# Mutational analysis of a minibinder against a PTS sugar transporter subunit IIA

The target was PTS sugar transporter subunit IIA from Clostridiaceae.

Target sequence: MTKSEDELKQLCGTAEEENIRESGGDRETGPVIEGCIYAPQNGRTLPLEQVPDDVFSQKVLGDGIAMLPEDGLIVAPVAGTVEVVAETKHAYAIKTADGLELLIHIGLDTVNAGGEGFDAMVCPGDRVEVGSILCRVSEGLLCNPDKPLYTPVIVANSTEYKIEKLEGTAAAGKTCIMKYQVKK

Starting binder sequence: QEEAEEAFIRNLNDEGLIDWIQIMRWAIKRAKRRGASRRRLRRLYRFLRRLYRRLQEARRARQRAQQ

This is the structural model for those sequences.
């Protein structure tokens, strides 16, 4: 137990203080930073709380929404840089220019598939636009009635934003599924 | 809940553990750069530590089976 905490201290580093610099002198507030996160898949959305996986439903990695896809296409929901492609190709992280950090996790148990059924189209470091293809999944993964391909879309830094979730049927790269606005 | 996290991790195979370690390392790196609270970081590191521990256990079990 205590051994693990010592390991955590080694990993954390030393710069934990907030470095807040208040901008004085402005008579007006600066522009509101806001944007849309688009659907990564054709399908429908559902609340993250309804995903049958407690890690996602309890928002361990952040707040978000989930999709149930109707086809095997996965596209970038935001413009930005791909930062992570999981070894088994089931998860993708994208960072936007305005600081949003997004994780797309395709399926719940799909990490255990060892990469079978995923055809990744991007690498870490790639720049993408909304609608850029990230991945295609096989019909076998998509059409397994025993394992619906629940796909959490998580804002990893969600505490920095007010997030409005837009439920319904969605078209990949076209339908806004979450609106975000930076908290002042 | 802590129990839910343990159940989740127990069901991961080696590849799943490695991929989740990669995801958690990314999430922690970003949280540190953004100045996340010590409480938030502690929770993320705890999850990461459990992933490493589970992976180590799986490797040791395979070694014993191969003796």
């Amino acid at each position: 137990m205590t051994k693990s905490e010592d390991e955590l201290k080694q990993l954390c580093g030393t710069a934990e203080e907030e470095n807040i610099r208040e901008s004085g002198g402005d008579r007006e507030t600066g522009p509101v930073i806001e944007g849309c996160i688009y659907a990564p898949q054709n399908g429908r959305t559902l609340p993250l709380e309804q995903v049958p996986d407690d890690v996602f439903s309890q928002k361990v990695l952040g707040d978000g929404i989930a999709m149930l896809p109707e086809d095997g296409l996965i596209v970038a929901p935001v413009a930005g840089t791909v930062e992570v492609v999981a070894e088994t190709k089931h998860a993708y992280a994208i960072k936007t220019a305005d600081g949003l950090e997004l994780l797309i996790h395709i399926g719940l148990d799909t990490v255990n598939a060892g990469g079978e059924g995923f055809d990744a189209m991007v690498c870490p470091g790639d720049r993408v636009e909304v609608g850029s293809i990230l991945c295609r999944v096989s019909e076998g993964l998509l059409c397994n009635p025993d394992k619906p391909l629940y796909t959490p879309v998580i804002v990893a830094n969600s505490t920095e934003y007010k997030i409005e979730k837009l439920e319904g049927t969605a078209a990949a790269g076209k339908t806004c599924i979450m609106k975000y606005q930076v908290k002042k | 809940q802590e129990e839910a996290e343990e159940a989740f991790i127990r069901n991961l195979n080696d590849e799943g553990l490695i991929d989740w370690i990669q995801i958690m390392r990314w999430a922690i790196k970003r949280a540190k750069r953004r100045g996340a609270s010590r409480r938030r970081l502690r929770r993320l590191y705890r999850f990461l530590r459990r992933l490493y521990r589970r992976l180590q256990e799986a490797r040791r079990a395979r070694q014993r089976a191969q003796q």

All structures and effects on binding described here were computed, and none was measured.

## Ala27Phe

When Ala27Phe was introduced into the starting binder, predicted binding improved. The alanine, in helix 2, had only grazed the target's Leu61, whereas phenylalanine lay against Leu61, Leu103 and Ala156. The ring probably filled vacant hydrophobic space, outweighing the loss of a hydrogen bond from the binder's Arg40 to the backbone of target Val60. The mutation was retained.

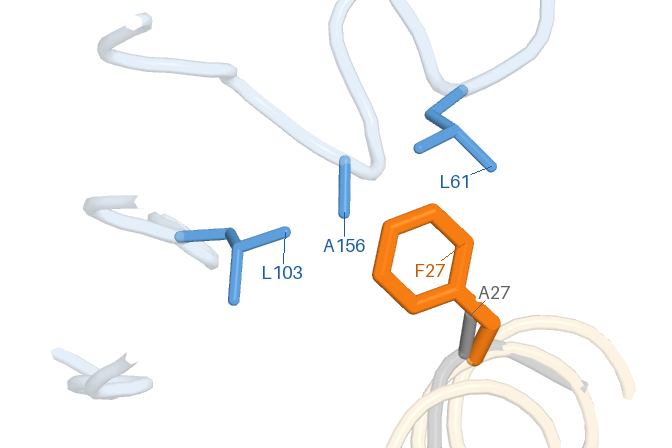
Ala27Phe with target Leu61, Leu103 and Ala156; in the close-ups, the old side chain is gray, the new one orange and target residues blue. Only one of the repeated predictions is pictured each time, with dashes for its possible hydrogen bonds; the discussion ignores those that don't recur across predictions.

## Arg30Pro

With Arg30Pro, predicted binding was about equal to that of the best design so far. This helix 2 arginine had formed a salt bridge with the target's Glu101 but also lay close to its positively charged Lys95. Proline kept only a packing contact with Glu101. Relief from repulsion may have offset both the lost salt bridge and proline's poor fit in a helix. Arg30 remained for the next variant.

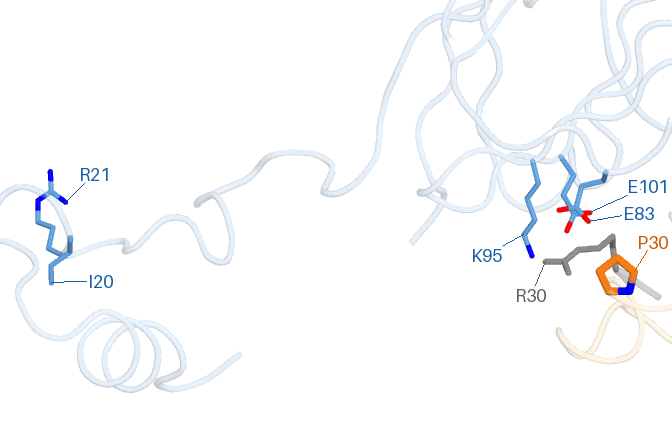
Arg30Pro with target residues including Glu83, Lys95 and Glu101.

## Arg30Gln

Following Arg30Gln, the modelled complex was far more stable. Glutamine also gave up the salt bridge, but it hydrogen-bonded to the target's Glu83 and Lys95 while still resting against Glu101. A neutral amide can both donate and accept hydrogen bonds, which plausibly suited this patch of mixed charge better than arginine or proline did. The mutation was carried forward.

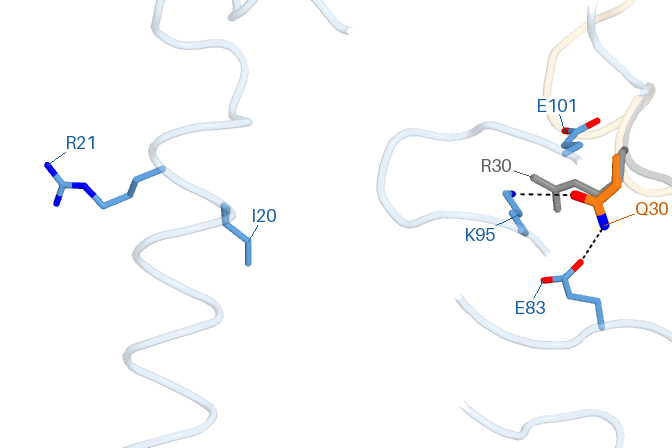
Arg30Gln with target residues including Glu83, Lys95 and Glu101.

## Arg40Gln

The Arg40Gln variant was predicted to bind much like the best design so far. In that design, this helix 3 arginine only brushed the target's Val60, Leu61 and Ala156, and glutamine made similarly faint contact with Thr159. Little appeared to be at stake in the exchange, and arginine was kept.

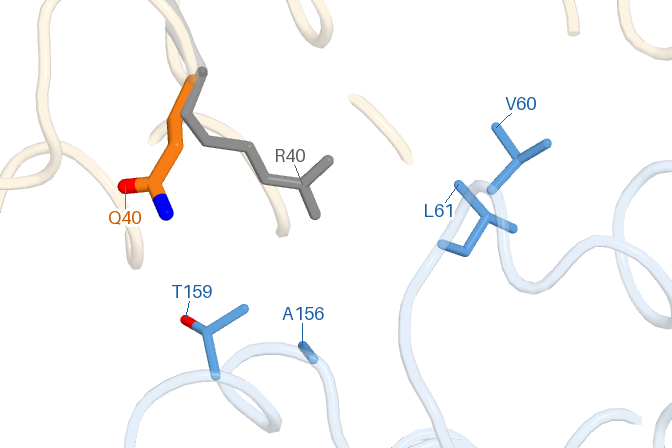
Arg40Gln with target Val60, Leu61, Ala156 and Thr159.

## Glu5Leu and Glu15Gln

Carrying Glu5Leu and Glu15Gln, the binder was expected to bind less readily. In helix 1, Glu5 had rested on the target's Val60, whereas leucine scarcely reached Val55. In helix 2, Gln15 turned a marginal contact into packing against target Thr88 and a hydrogen bond to Glu87. However, the binder shifted on the target, and its Trp26 and Arg34 lost contact with Ala156 and Asn157, respectively. The cost could not be assigned to either mutation alone, and both were discarded.

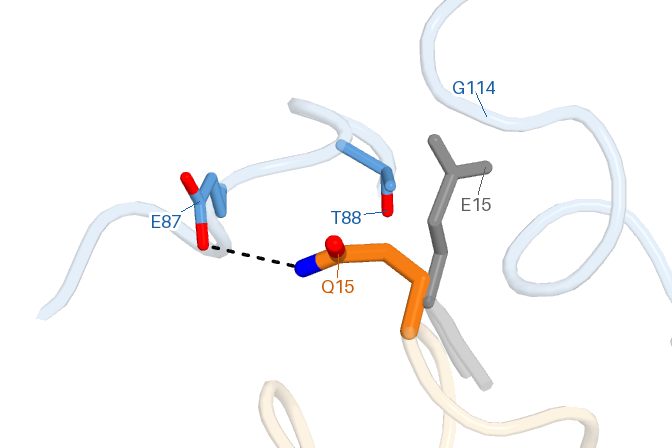
Glu15Gln with target Glu87, Thr88 and Gly114.

## Arg33Pro

For the Arg33Pro variant, computed binding was weaker than that of the best design so far. Proline removed a positive charge near the target's Lys95 and made no lasting contact itself. Despite some new contacts elsewhere, the binder lost the hydrogen bond from Gln30 to target Glu83, along with packing by Trp26 and Arg34. Proline may have distorted this stretch of helix 2, and it was not adopted.

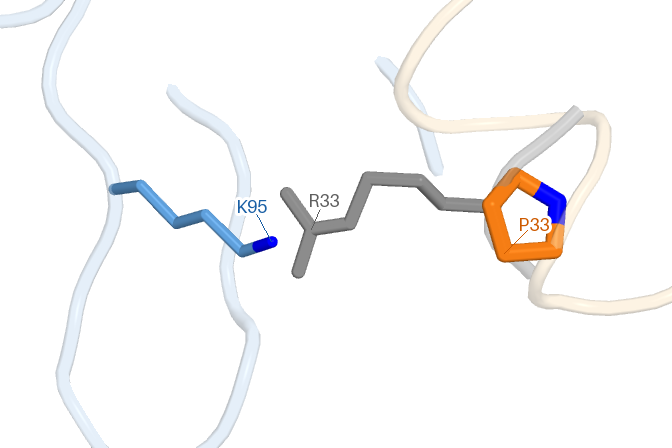
Arg33Pro with target Lys95.

## Glu15Lys and Ile23Val

When Glu15Lys and Ile23Val were introduced together into helix 2, predicted binding was greatly weakened. Lysine settled against the target's Thr88 and Gly114, which glutamate had only skimmed, and valine touched Leu103 as isoleucine had. These contacts did not explain the decline. Either the charge reversal or the smaller hydrophobic side chain could have contributed, and neither was retained.

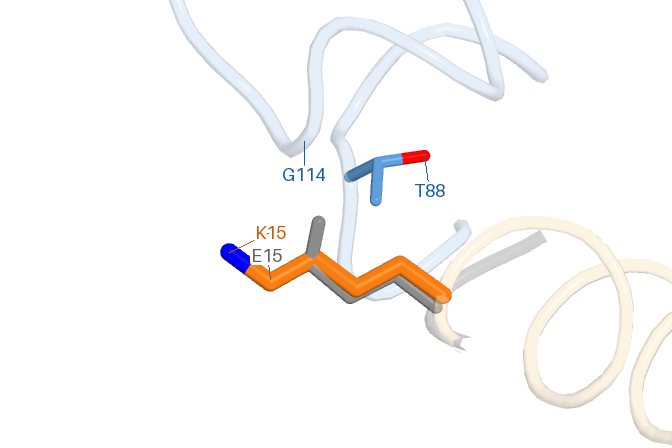
Glu15Lys with target Thr88 and Gly114.

## Glu5Met

Glu5Met left expected binding essentially untouched. Like leucine before it, methionine exchanged the contact with target Val60 for a glancing one with Val55, and the binder's Met24 also lost contact with Leu61. A hydrophobic side chain at position 5 seemed to offer no advantage, so glutamate stayed.

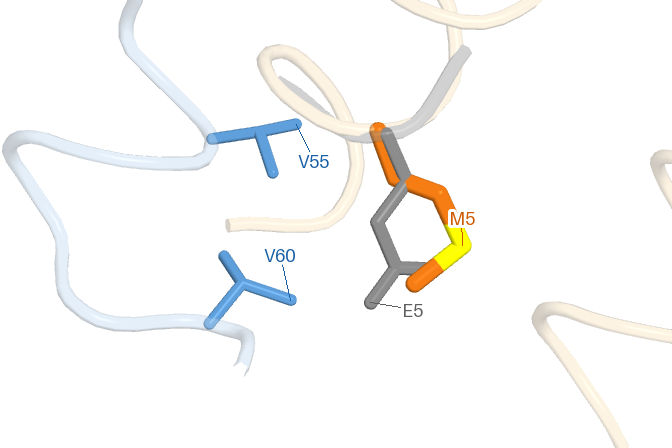
Glu5Met with target Val55 and Val60.

## Asp19Lys

Following Asp19Lys, the complex was predicted to be far less stable. The aspartate in helix 2 had nestled against the target's Ala86, Glu87, Thr88 and His90, hydrogen-bonding to the backbone of Glu87 and Thr88 and to the Thr88 side chain. With lysine, the binder could not be placed reliably. A long, positive side chain presumably could not replace a short hydrogen-bond acceptor at this loop, and Asp19 was preserved.

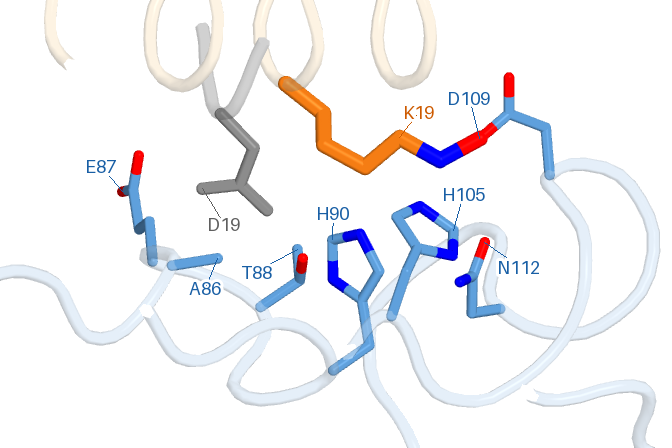
Asp19Lys with target residues including Ala86, Glu87, Thr88 and His90.

## Arg34Ser

The Arg34Ser variant was a weaker predicted binder than the best design so far. From helix 2, arginine had formed salt bridges with the target's Glu101 and Glu160 and lain against Asn157. Serine hardly reached Glu160, and the hydrogen bond from the binder's Gln30 to target Lys95 also disappeared. This acidic site appeared to favor a long, basic side chain, and arginine was kept.

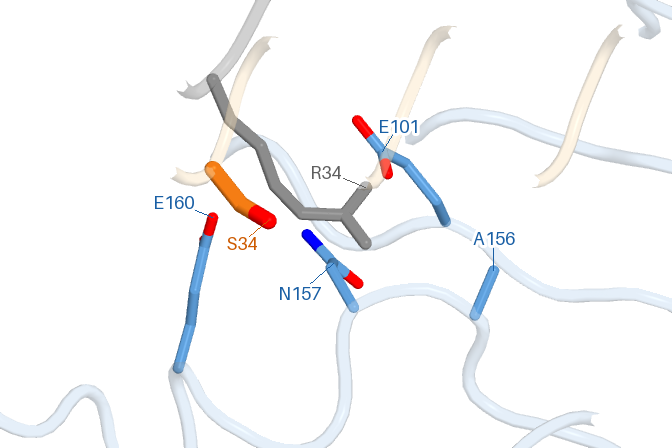
Arg34Ser with target Glu101, Ala156, Asn157 and Glu160.

## Arg43Leu

With Arg43Leu in helix 3, the binder was predicted to bind more readily. Arginine had made no persistent contact, and leucine only grazed the target's Val60. Elsewhere, the binder's Asn11 gained a hydrogen bond to Asp109, Arg40 gained one to the Ala156 backbone, and Arg34 packed against Glu101 again. The benefit may therefore have been indirect, arising from how the binder was seated. This variant became the best design so far.

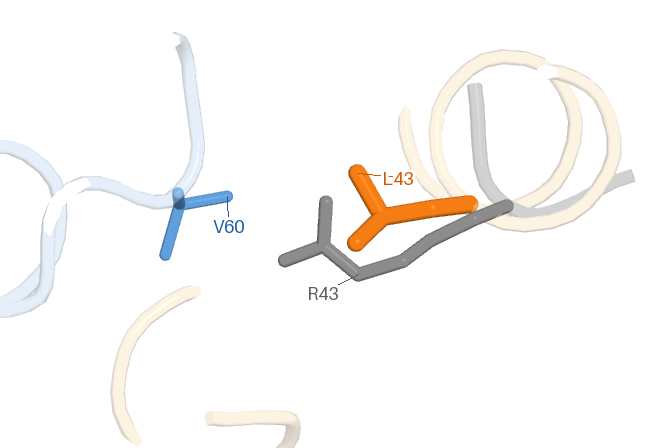
Arg43Leu with target Val60.

## Phe27Asp

In the Phe27Asp variant, computed binding was far weaker than in the best design so far. The ring that had covered the target's Leu61, Leu103 and Ala156 was gone, and no dependable binding arrangement emerged. Burying a carboxylate among nonpolar side chains is costly, so this result, like the comparison with alanine, suggested a need for hydrophobic bulk. Phe27 remained.

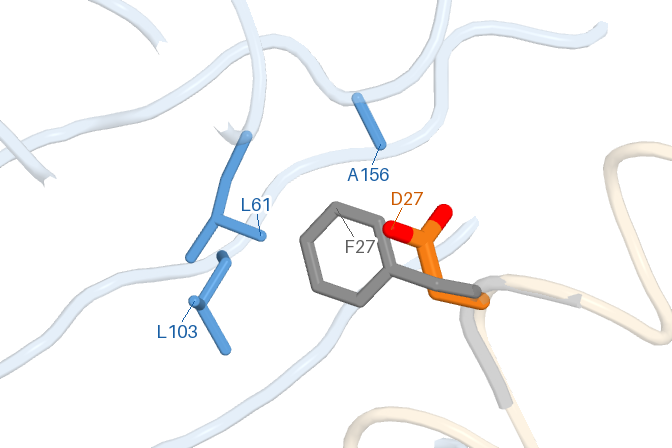
Phe27Asp, overlaid on the earlier design's pose, with target Leu61, Leu103 and Ala156.

## Ile21Val

When Ile21Val was introduced, predicted binding was essentially unchanged. Neither side chain at this helix 2 position made sustained contact with the target, which probably explained the tolerance. Isoleucine was left in place.

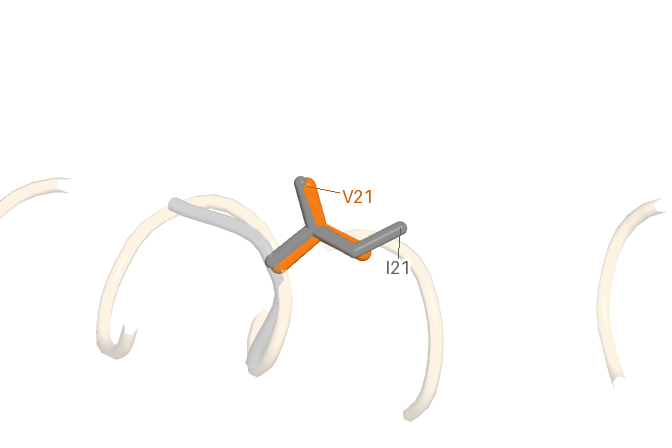
Ile21Val, with no target residue near enough to be drawn.

## Gln22Ser

Gln22Ser was expected to compromise binding. Glutamine had reached from helix 2 to the target's Val84, whereas serine, probably too short, made no steady contact. The binder's Arg34 and Arg40 also lost their recently gained contacts with target Glu101 and Ala156. The mutation was discarded.

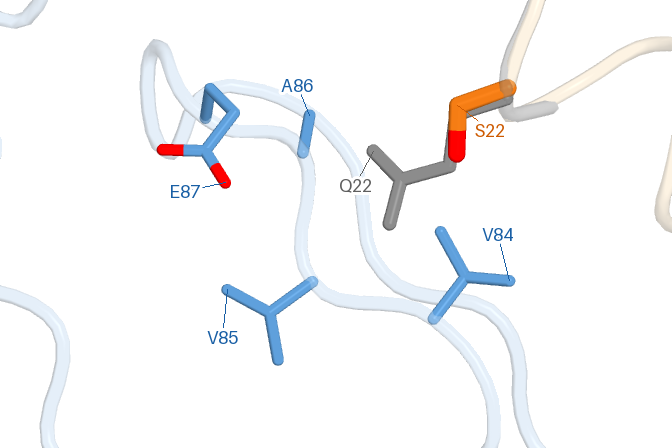
Gln22Ser with target Val84, Val85, Ala86 and Glu87.

## Ile18Arg and Gln22Leu

Following Ile18Arg and Gln22Leu, both in helix 2, the modelled complex was more stable. Ile18 had not engaged the target, but arginine formed a salt bridge with its Glu87. Leucine preserved the contact with target Val84 and offered it a fully nonpolar partner. Meanwhile, the binder's Asp19 lay near the like charge of Glu87, and Asn11 lost its hydrogen bond to Asp109. Either mutation could account for the net gain, and both were carried forward.

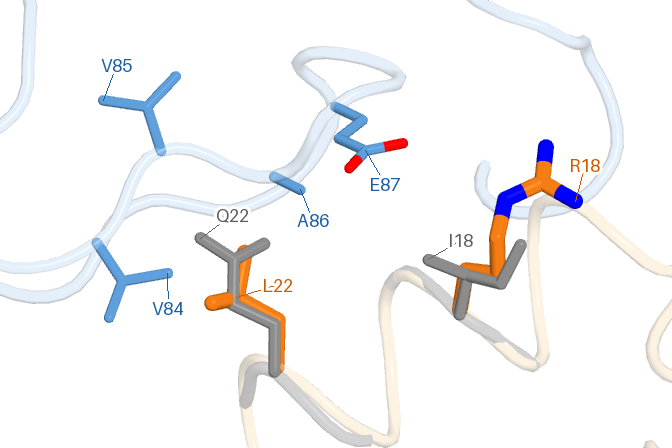
Ile18Arg and Gln22Leu with target Val84, Val85, Ala86 and Glu87.

## Glu15Gln

The Glu15Gln variant showed about the same predicted binding as the best design so far. Glutamine maintained the packing against target Thr88 and again hydrogen-bonded to Glu87, without evident benefit. This hinted that the earlier decline with Glu5Leu and Glu15Gln arose from the leucine or from the combination, although the surrounding sequence had since changed. Glu15 was kept.

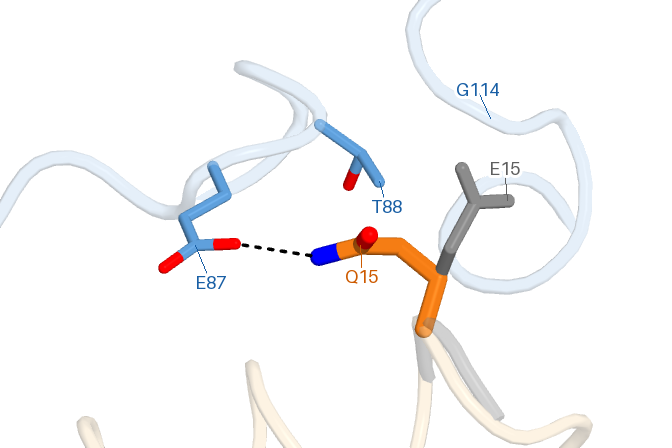
Glu15Gln with target Glu87, Thr88 and Gly114.

## The final design and the preferences of the target

The best design overall carried Ile18Arg, Gln22Leu, Ala27Phe, Arg30Gln and Arg43Leu. Its interface was modelled with confidence, and it was predicted to bind far better than the starting design.

Final binder sequence: QEEAEEAFIRNLNDEGLRDWILIMRWFIKQAKRRGASRRRLRLLYRFLRRLYRRLQEARRARQRAQQ

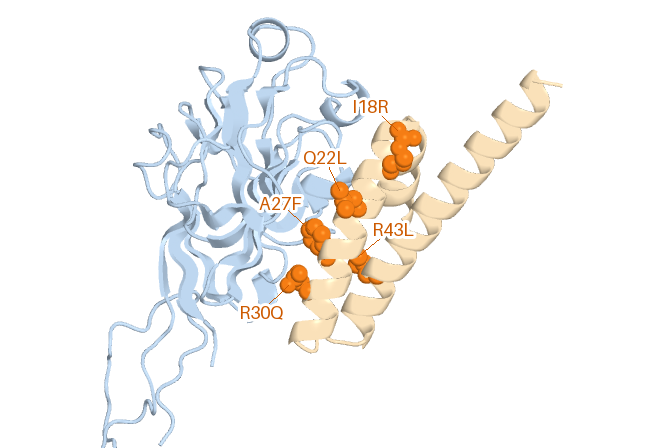
The final complex, with the target in pale blue, the binder in pale orange and side chains that differ from the start as orange spheres.

The predictions favored an interface carried mainly by the binder's helix 2. They called for a large hydrophobic side chain at position 27 against the target's Leu61, Leu103 and Ala156. The binder's Trp20, Met24 and Trp26 packed nearby, although they were never varied. Around this core, the target preferred aspartate at position 19 for its Glu87–Thr88 loop, a neutral amide at 30 between its Glu83 and Lys95, and a long, basic side chain at 34 near its Glu101. Arginine at 18 and leucine at 22, facing target Glu87 and Val84, were favored as a pair, and leucine was preferred to arginine at 43 on the edge of the interface.

The changes to avoid, on the same predictions, were above all aspartate at 27, lysine at 19 and the pairing of Lys15 with Val23. Shortening positions 22 or 34 to serine, placing proline at 33 and combining Leu5 with Gln15 were also disfavored.